# A nanobody against holo-[acyl-carrier-protein] synthase

The nanobody covered a largely helical surface of holo-[acyl-carrier-protein] synthase from Leptospiraceae, where aromatic and aliphatic side chains lay among charged residues and beside a loop. All structures and binding effects described here were computed, not measured.

Target sequence: MKIRVGNDLIENSRISEVYTKFGKKFLEKVFTEIEIDYCLGKKDPIPHLAARFCCKEAFIKAIDLPDGVALDFREIELTGNHFGKKYIKLTGKADFYFREQGFEEITVSITHTENYANAVILLYGKES

Starting nanobody: EVQLVESGGGLVQAGGSLRLSCVASGIFMGFDAMAWYRQPPGNERDWVATIRLFTTYYADSVKGRFTVSRDNAKNTLYLQMNSLEPEDTATYYCWDQDNSIWGQGTLVTVSS

Backbone model:
């Protein structure tokens, strides 16, 4: 069995600064429409945006990318079912490398406080 | 017209430092995956460093010596090169991965 872990922690203020300065341009380059709609529906979107950013970084840390390859952050989407359970949806190159490396399942846990957001991602698969 | 223009190359002695700049026009680079590549004389282009948002990645050969950074207000990508070695001699190219656009390159020559 093959298991990889990724973890990312960010200060919410780093997301707040970029969002304040660049607004929609920042959101559309980093987040999917589903993520944007969810986060902007919150009273304070910043911790929620930061948590989704952490999901993207945690996945990138867990996956084994070739030298020089950078993923589009929008290919790594945090979404949920009707019961509120969170899961990661992969598209594009993110999905390609995930499957090529023999991973079959991905789980995620997120949290945030007033000042910080964090995500932990586990990738599971068979030896490739 | 979308362009990436590198500058800051030149001749420098081994052990020296140099800072390269890459200015974008026609696009805003600030959230793109931006990279530096280098092509030694007679060789293929090799990846040097990449930046996307807050995260930086480096080739093993340059870790600890080179720093990639970005100034979004100036729409400019930088490569700070310290402790330069003759093996760092190459033409350095800026690359926007998201738009698949190369700059024209700037030559760095490191003399022993």
């Amino acid at each position: 069995m093959k298991i990889r872990v990724g973890n990312d922690l960010i200060e919410n203020s780093r997301i707040s600064e970029v969002y304040t300065k660049f607004g929609k341009k920042f959101l559309e380059k980093v987040f999917t429409e589903i993520e944007i709609d969810y986060c902007l529906g919150k009273k304070d979107p910043i911790p929620h945006l930061a948590a989704r950013f952490c999901c993207k970084e945690a996945f990138i840390k867990a996956i084994d990318l070739p030298d020089g390859v950078a993923l589009d952050f929008r290919e790594i989407e945090l979404t949920g079912n009707h019961f509120g359970k969170k899961y990661i949806k992969l598209t594009g190159k993110a999905d390609f490398y995930f499957r090529e490396q023999g991973f079959e399942e991905i789980t995620v846990s997120i949290t945030h406080t007033e000042n910080y957001a964090n995500a932990v991602i586990l990738l599971y698969g068979k030896e490739s | 017209e979308v362009q990436l223009v590198e500058s800051g190359g030149g001749l420098v002695q081994a052990g020296g430092s140099l800072r390269l700049s890459c200015v974008a026009s026609g696009i805003f680079m600030g959230f793109d995956a931006m990279a530096w590549y280098r092509q030694p004389p007679g060789n293929e282009r090799d990846w040097v460093a990449t930046i996307r948002l807050f995260t930086t990645y480096y080739a093993d050969s340059v870790k600890g010596r080179f720093t990639v950074s970005r100034d979004n207000a100036k729409n400019t990508l930088y490569l700070q090169m310290n402790s330069l070695e003759p093996e760092d001699t190459a033409t350095y190219y800026c690359w926007d991965q998201d738009n698949s656009i190369w700059g024209q390159g700037t030559l760095v020559t490191v003399s022993s």

Numbering runs sequentially along each chain, without an antibody scheme. Each round mutated the template, the best design so far, and was compared with it. Mutated residues belong to the nanobody, and the residues they contact belong to the target.

## Round 1: F28Y, F31Y, D98Y

In CDR1, Phe28 rested on target Phe22, and Phe31 lay against Val18, Phe22, Lys25, Phe26 and Lys29. Asp98 in CDR3 formed a salt bridge with Lys29. With tyrosine at all three positions, the design ranked far lower and had no reliable pose. Burying a hydroxyl or losing the charge pair may have been costly.

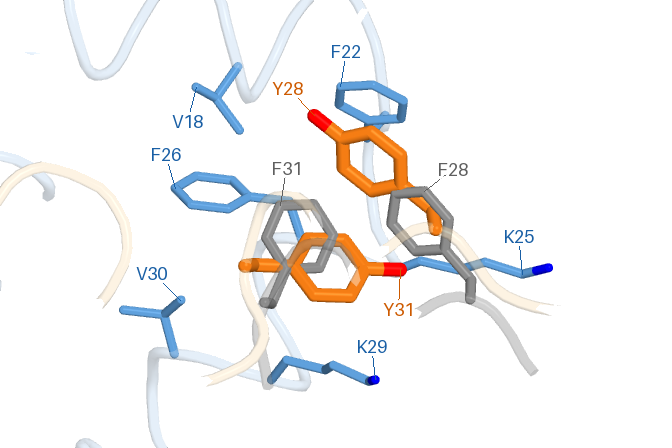
F31Y and F28Y near target Phe22 and Phe26, with old side chains gray, new ones orange and target residues blue. In every panel, a dashed line is a polar contact in that particular model; only those that persist from model to model count as bonds in the text.

## Round 2: R52Y, L53E

In CDR2, Arg52 hydrogen-bonded to the target's Leu71 backbone and leaned on Phe73, while Leu53 nestled against Phe26, Phe53 and Phe73. The calculation strongly disfavored the pair and gave no trustworthy complex. A carboxylate among aromatic rings was a plausible liability.

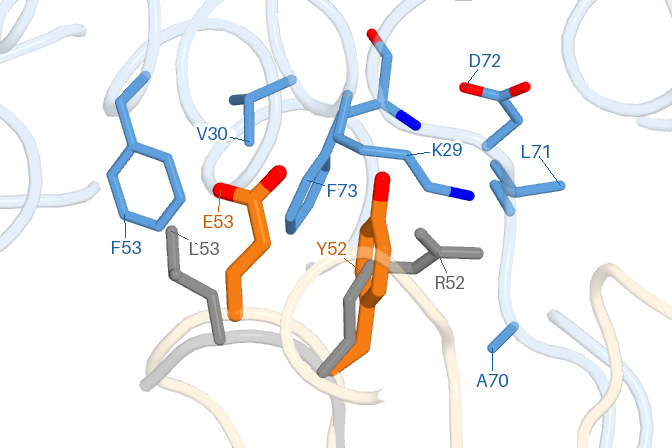
R52Y and L53E, laid onto the earlier pose, near target Phe53, Leu71 and Phe73.

## Round 3: R52D, F54H, Q97F

Arg52 was replaced along with Phe54, which contacted target Ile10, Arg14, Ile15, Val18 and Phe53, and Gln97, which touched Ala70 and bonded to its backbone. This variant ranked much worse, its placement uncertain. Lost backbone bonds or a more polar ring at 54 could have contributed.

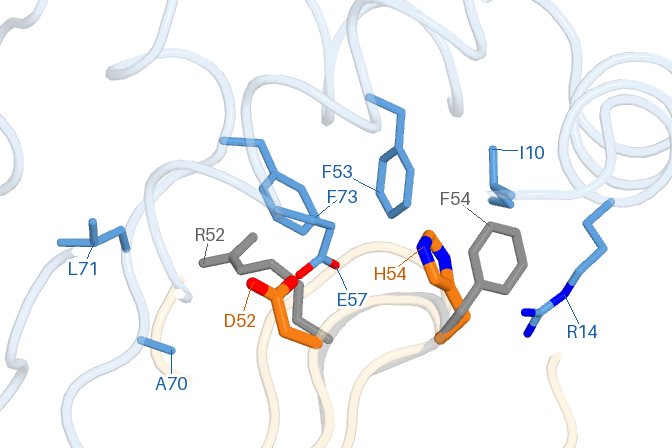
F54H and R52D, laid onto the earlier pose, near target Ile10, Arg14 and Phe73.

## Round 4: F31A, R52Y, F54Q

Phe31 and Phe54 supplied broad nonpolar contact with the target's helices, and Arg52 reached its loop. Replacing them sent the design far down the ranking, without a dependable pose. Alanine and glutamine probably offered too little hydrophobic surface.

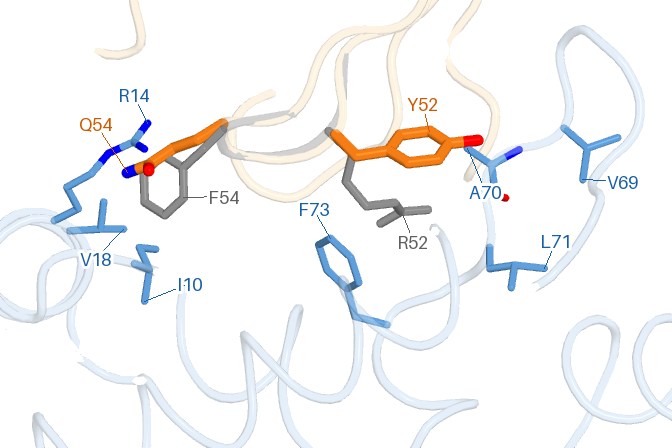
R52Y and F54Q, laid onto the earlier pose, near target Arg14, Leu71 and Phe73.

## Round 5: F31Y, F54R, D98S

The same two phenylalanines, both touching target Val18, were mutated with Asp98, a partner of Lys29. The result was heavily disfavored and could not be docked convincingly. Arginine at 54 would have put positive charge beside target Arg14, one possible cause.

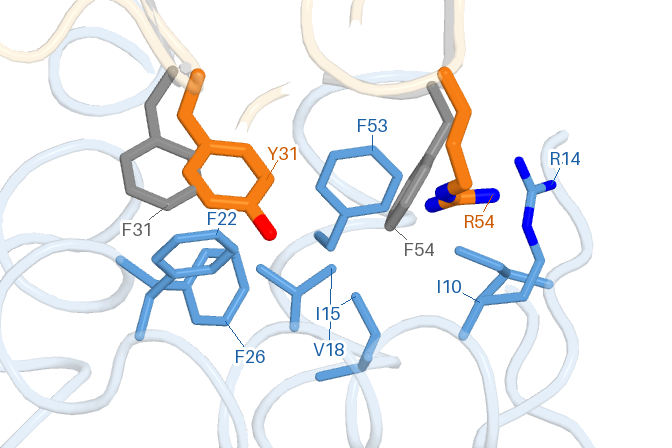
F54R and F31Y, laid onto the earlier pose, near target Arg14, Val18 and Phe22.

## Round 6: F31H, A33L, R52L

Ala33 only grazed target Ala70, whereas Phe31 lay against Phe22 and Phe26 and Arg52 bonded to Leu71. The triple mutant ranked far lower. No credible pose emerged, so added polarity at 31 could not be distinguished from the other changes as a cause.

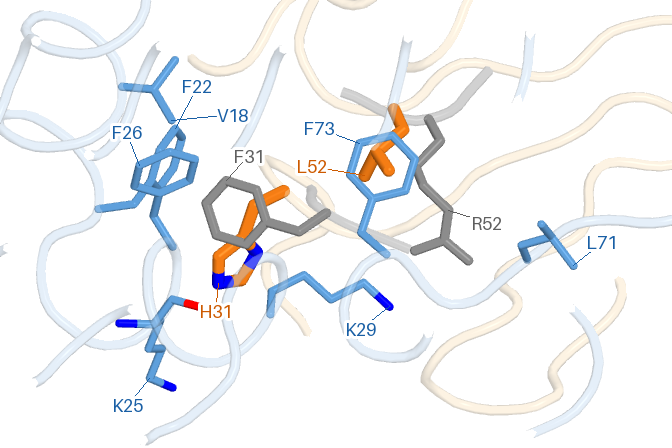
F31H and R52L near target Phe22, Phe26, Leu71 and Phe73.

## Round 7: F31Y, D32Y

Both residues met target Lys29, Phe31 through packing and Asp32 through a salt bridge. Two tyrosines ranked much worse and left the binding mode unresolved. Every design with Tyr31 had fared poorly, but each had also lost an aspartate paired with Lys29.

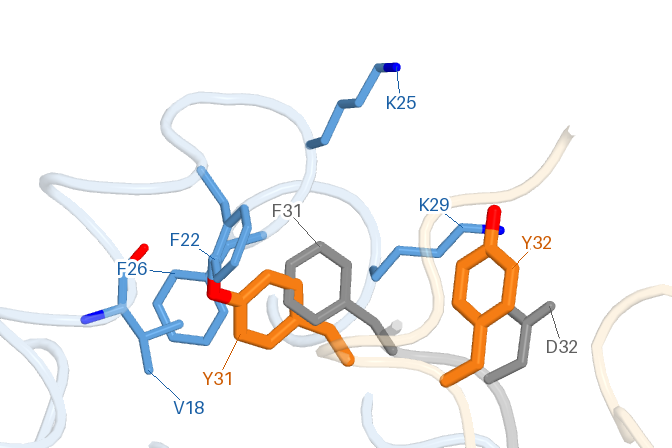
F31Y and D32Y near target Phe22, Lys25 and Lys29.

## Round 8: F31L, R52N

Phe31 spanned the target from Val18 to Lys29, and Arg52 contacted Leu71 and Phe73. The calculation favored this pair, which became the template.

Leu31 kept Phe22, Lys25 and Phe26, while Asn52 retained Phe73 without the backbone bond. Nanobody Gln97 stopped packing against Ala70. These reduced contacts did not explain the gain, although removing arginine may have eased repulsion from a surface bearing lysines.

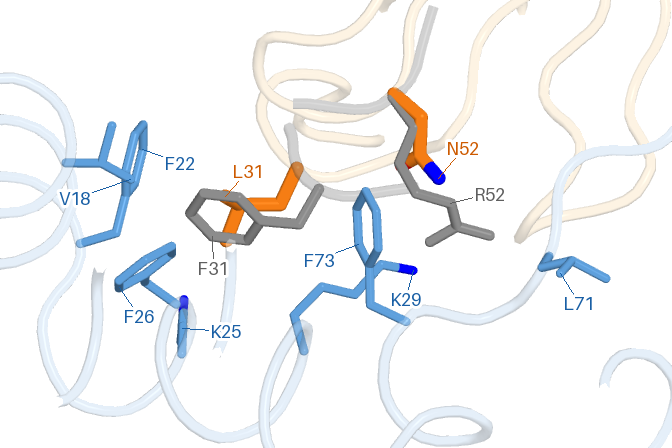
F31L and R52N near target Phe22, Phe26, Leu71 and Phe73.

## Round 9: N52L, T55E

Asn52 touched target Phe73, and Thr55 in CDR2 lay against Glu57 and hydrogen-bonded to it. Their replacements ranked far worse.

Leu52 still met Phe73, but Glu55 brought negative charge close to Glu57, making repulsion the likely problem. Nanobody Tyr57 gained a hydrogen bond to that glutamate and lost contact with target Ile60.

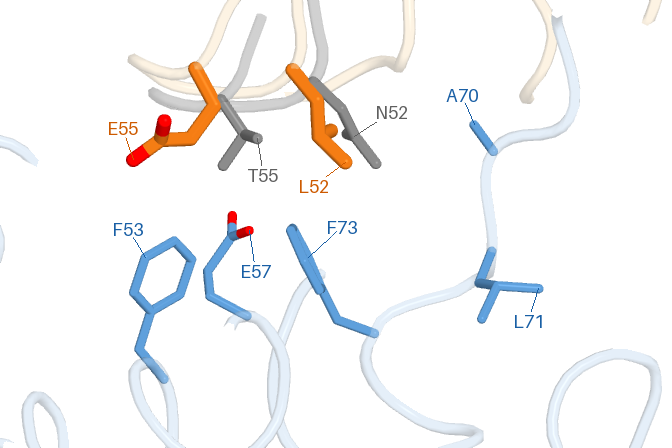
T55E and N52L near target Glu57 and Phe73.

## Round 10: F28E, N52Q, T55S

Phe28 sat on target Phe22, Asn52 on Phe73, and Thr55 bonded to Glu57. The new combination ranked higher and was carried forward.

Glu28 kept Phe22 and added a salt bridge to Lys25. Gln52, longer than asparagine, restored the Leu71 backbone bond, and Ser55 preserved the bond to Glu57. Nanobody Tyr57 also bonded to Glu57, and Leu31 reached Lys29. The added polar pairings plausibly helped, though no mutation was isolated.

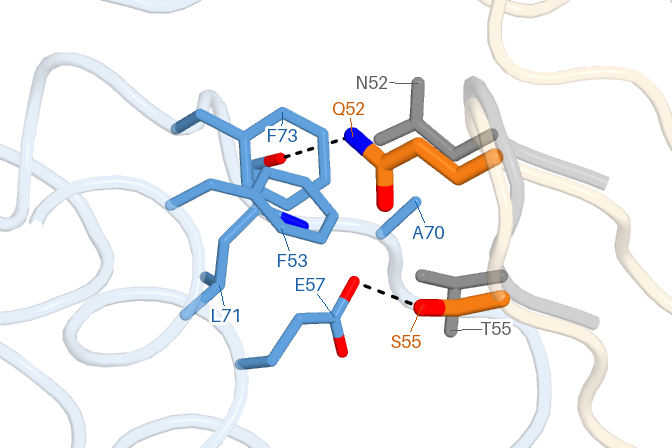
N52Q and T55S near target Glu57, Leu71 and Phe73.

## Round 11: E28D, Q52Y

Glu28 paired with target Lys25, and Gln52 with the Leu71 backbone. This variant was disfavored.

The shorter Asp28 touched Phe22 without the salt bridge. Tyr52 lay against Lys29 and Phe73 but made no backbone bond. Nanobody Leu31 and Asp32 lost their interactions with Lys29, and Leu53 left Phe26, suggesting that the bulky ring disturbed its neighbors.

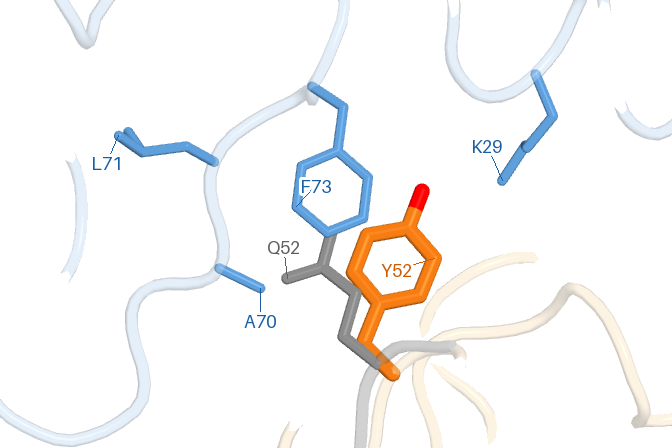
Q52Y near target Lys29, Leu71 and Phe73.

## Round 12: E28D, F54G

Glu28, the partner of target Lys25, was shortened while Phe54 was removed from the patch around Ile15 and Val18. The design ranked lower.

Asp28 again missed Lys25, and Gly54 merely brushed Arg14. Nanobody Leu53 gained a backbone hydrogen bond to Arg14 but lost Phe26. That bond apparently could not offset the missing packing and salt bridge.

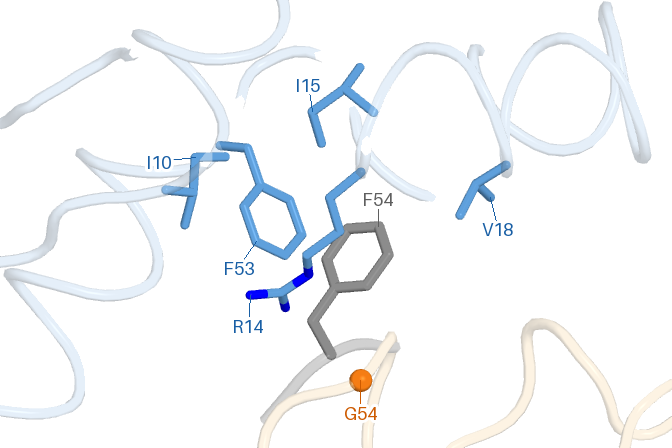
F54G near target Ile10, Arg14, Ile15, Val18 and Phe53.

## Round 13: F54L, Y57I

Phe54 covered the target's Ile10 to Val18 patch, while Tyr57 in CDR2 bonded to Glu57 and touched Ile60. The ranking was essentially unchanged, and the template stayed.

Leu54 held Arg14, Val18 and Phe53, and Ile57 made no lasting contact. Leucine seemed an adequate nonpolar substitute, and the tyrosine dispensable.

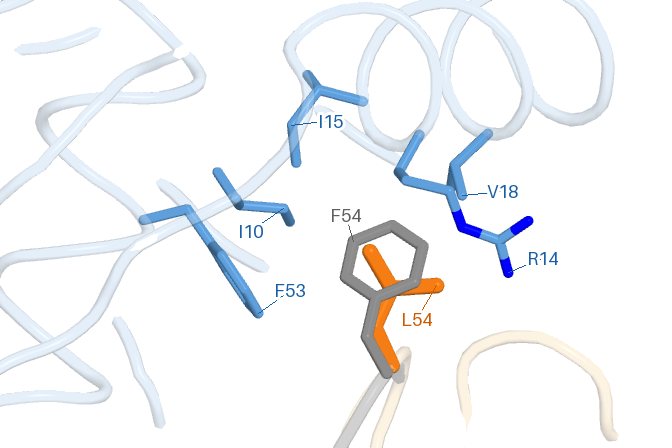
F54L near target Arg14, Val18 and Phe53.

## Round 14: G30A, Y57K, Q97N

Gly30 in CDR1 skimmed target Phe22, Tyr57 contacted Glu57 and Ile60, and Gln97 bonded to the Ala70 backbone. The triple mutant ranked better and became the template.

Ala30 settled onto Phe22, and nanobody Asp98 added packing against Lys29. Lys57 only grazed Ile60 and Leu65, as Asn97 did Ala70. The added packing may have outweighed the lost hydrogen bonds, but the contributions could not be separated.

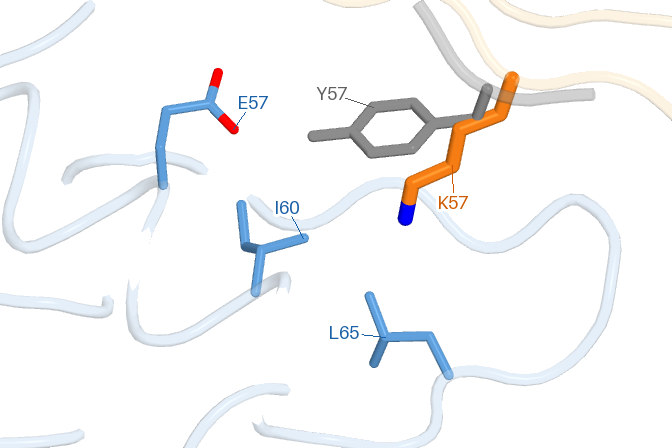
Y57K near target Glu57, Ile60 and Leu65.

## Round 15: L53A, F54D, D98T

Leu53 and Phe54 both rested on target Phe53 and its nonpolar neighbors, and Asp98 paired with Lys29. The calculation ranked the variant far lower.

The nanobody adopted a different pose, with Ala53 on Glu57 and Ile60, Asp54 scarcely reaching Lys61, and Thr98 touching Lys29 without a salt bridge. Losing the hydrophobic CDR2 pair probably removed the anchor for the original orientation.

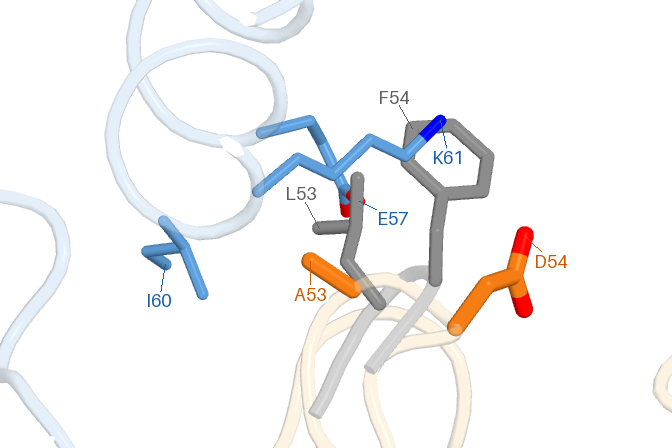
F54D and L53A near target Glu57, Ile60 and Lys61, with the old binder laid onto the new pose.

## Round 16: E28D, L31P, L53D

Glu28 paired with target Lys25, while Leu31 and Leu53 both contacted Phe26. This combination was strongly disfavored, and no pose could be trusted. Proline may have distorted CDR1, and aspartate at 53, like glutamate earlier, would have placed charge among aromatic rings.

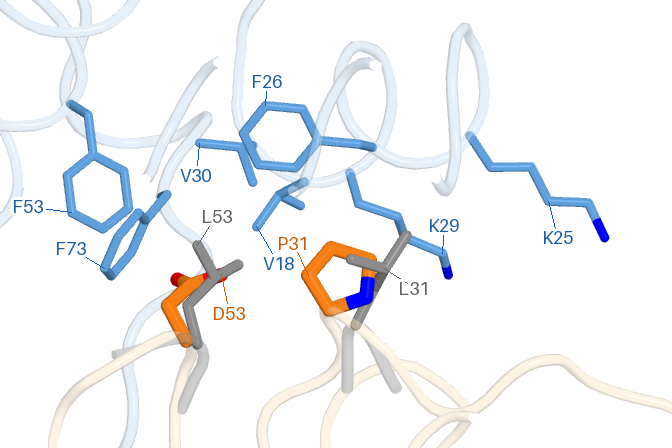
L31P and L53D near target Phe26, Phe53 and Phe73.

## Round 17: L31I, S55R, N97Q

Leu31 lay against target Phe22, Lys25, Phe26 and Lys29, Ser55 bonded to Glu57, and Asn97 hovered near Ala70. The variant ranked worse.

Ile31 kept the same partners, Arg55 formed a salt bridge with Glu57 and touched Ile60, and Gln97 regained Ala70 and its backbone bond. However, nanobody Glu28 lost packing on Phe22, as did Asp98 on Lys29. The contacts alone did not clearly explain the decline.

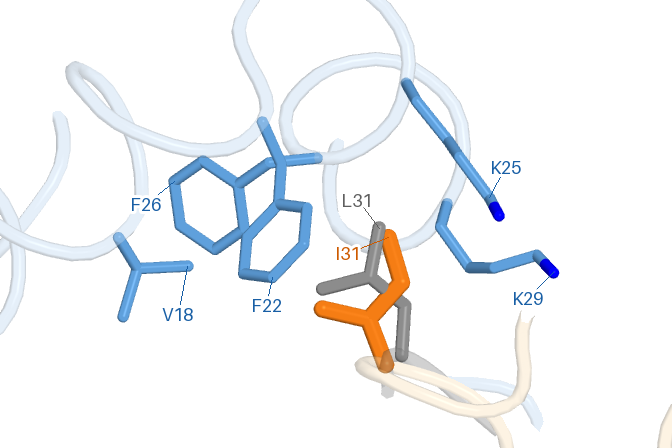
L31I near target Phe22, Lys25, Phe26 and Lys29.

## The final design

The round 14 design was the best overall, ranking far above the start with a confidently predicted interface. It carried F28E, G30A, F31L, R52Q, T55S, Y57K and Q97N.

Final nanobody: EVQLVESGGGLVQAGGSLRLSCVASGIEMALDAMAWYRQPPGNERDWVATIQLFSTKYADSVKGRFTVSRDNAKNTLYLQMNSLEPEDTATYYCWDNDNSIWGQGTLVTVSS

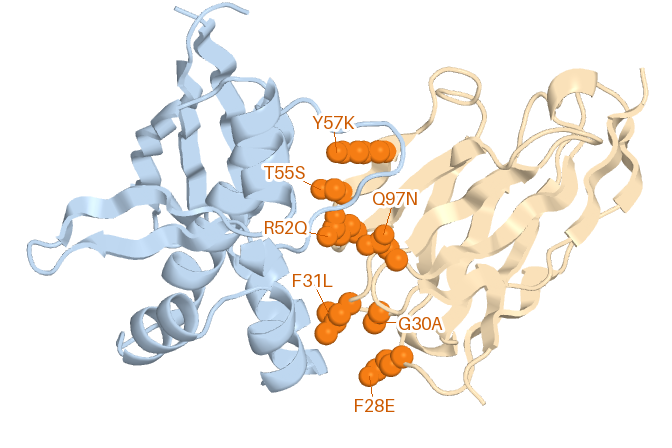
The final complex, with the target pale blue, the nanobody pale orange and side chains that differ from the start as orange spheres.

## What this target wants from a binder

The predictions favored a nonpolar center: nanobody Leu31 on target Phe22 and Phe26, Leu53 on Phe26, Phe53 and Phe73, and phenylalanine, or possibly leucine, at 54 against Arg14, Val18 and Phe53. Nanobody Ala30 added packing on Phe22, and the unmutated framework Trp47 covered target Asp67 and Gly68.

Around that center, the favored design paired nanobody Glu28 with target Lys25, and Asp32 and Asp98 with Lys29. Its Gln52 reached the target's Leu71 backbone, and the small hydroxyl side chain at 55 bonded to Glu57. Hydrogen bonds from nanobody positions 57 and 97 appeared optional.

The calculation disfavored designs with polar, charged or very small residues at 31, 53 or 54, tyrosine at 52, glutamate or arginine at 55, or the shorter aspartate at 28. These mutations always came with others, so each preference remains an inference.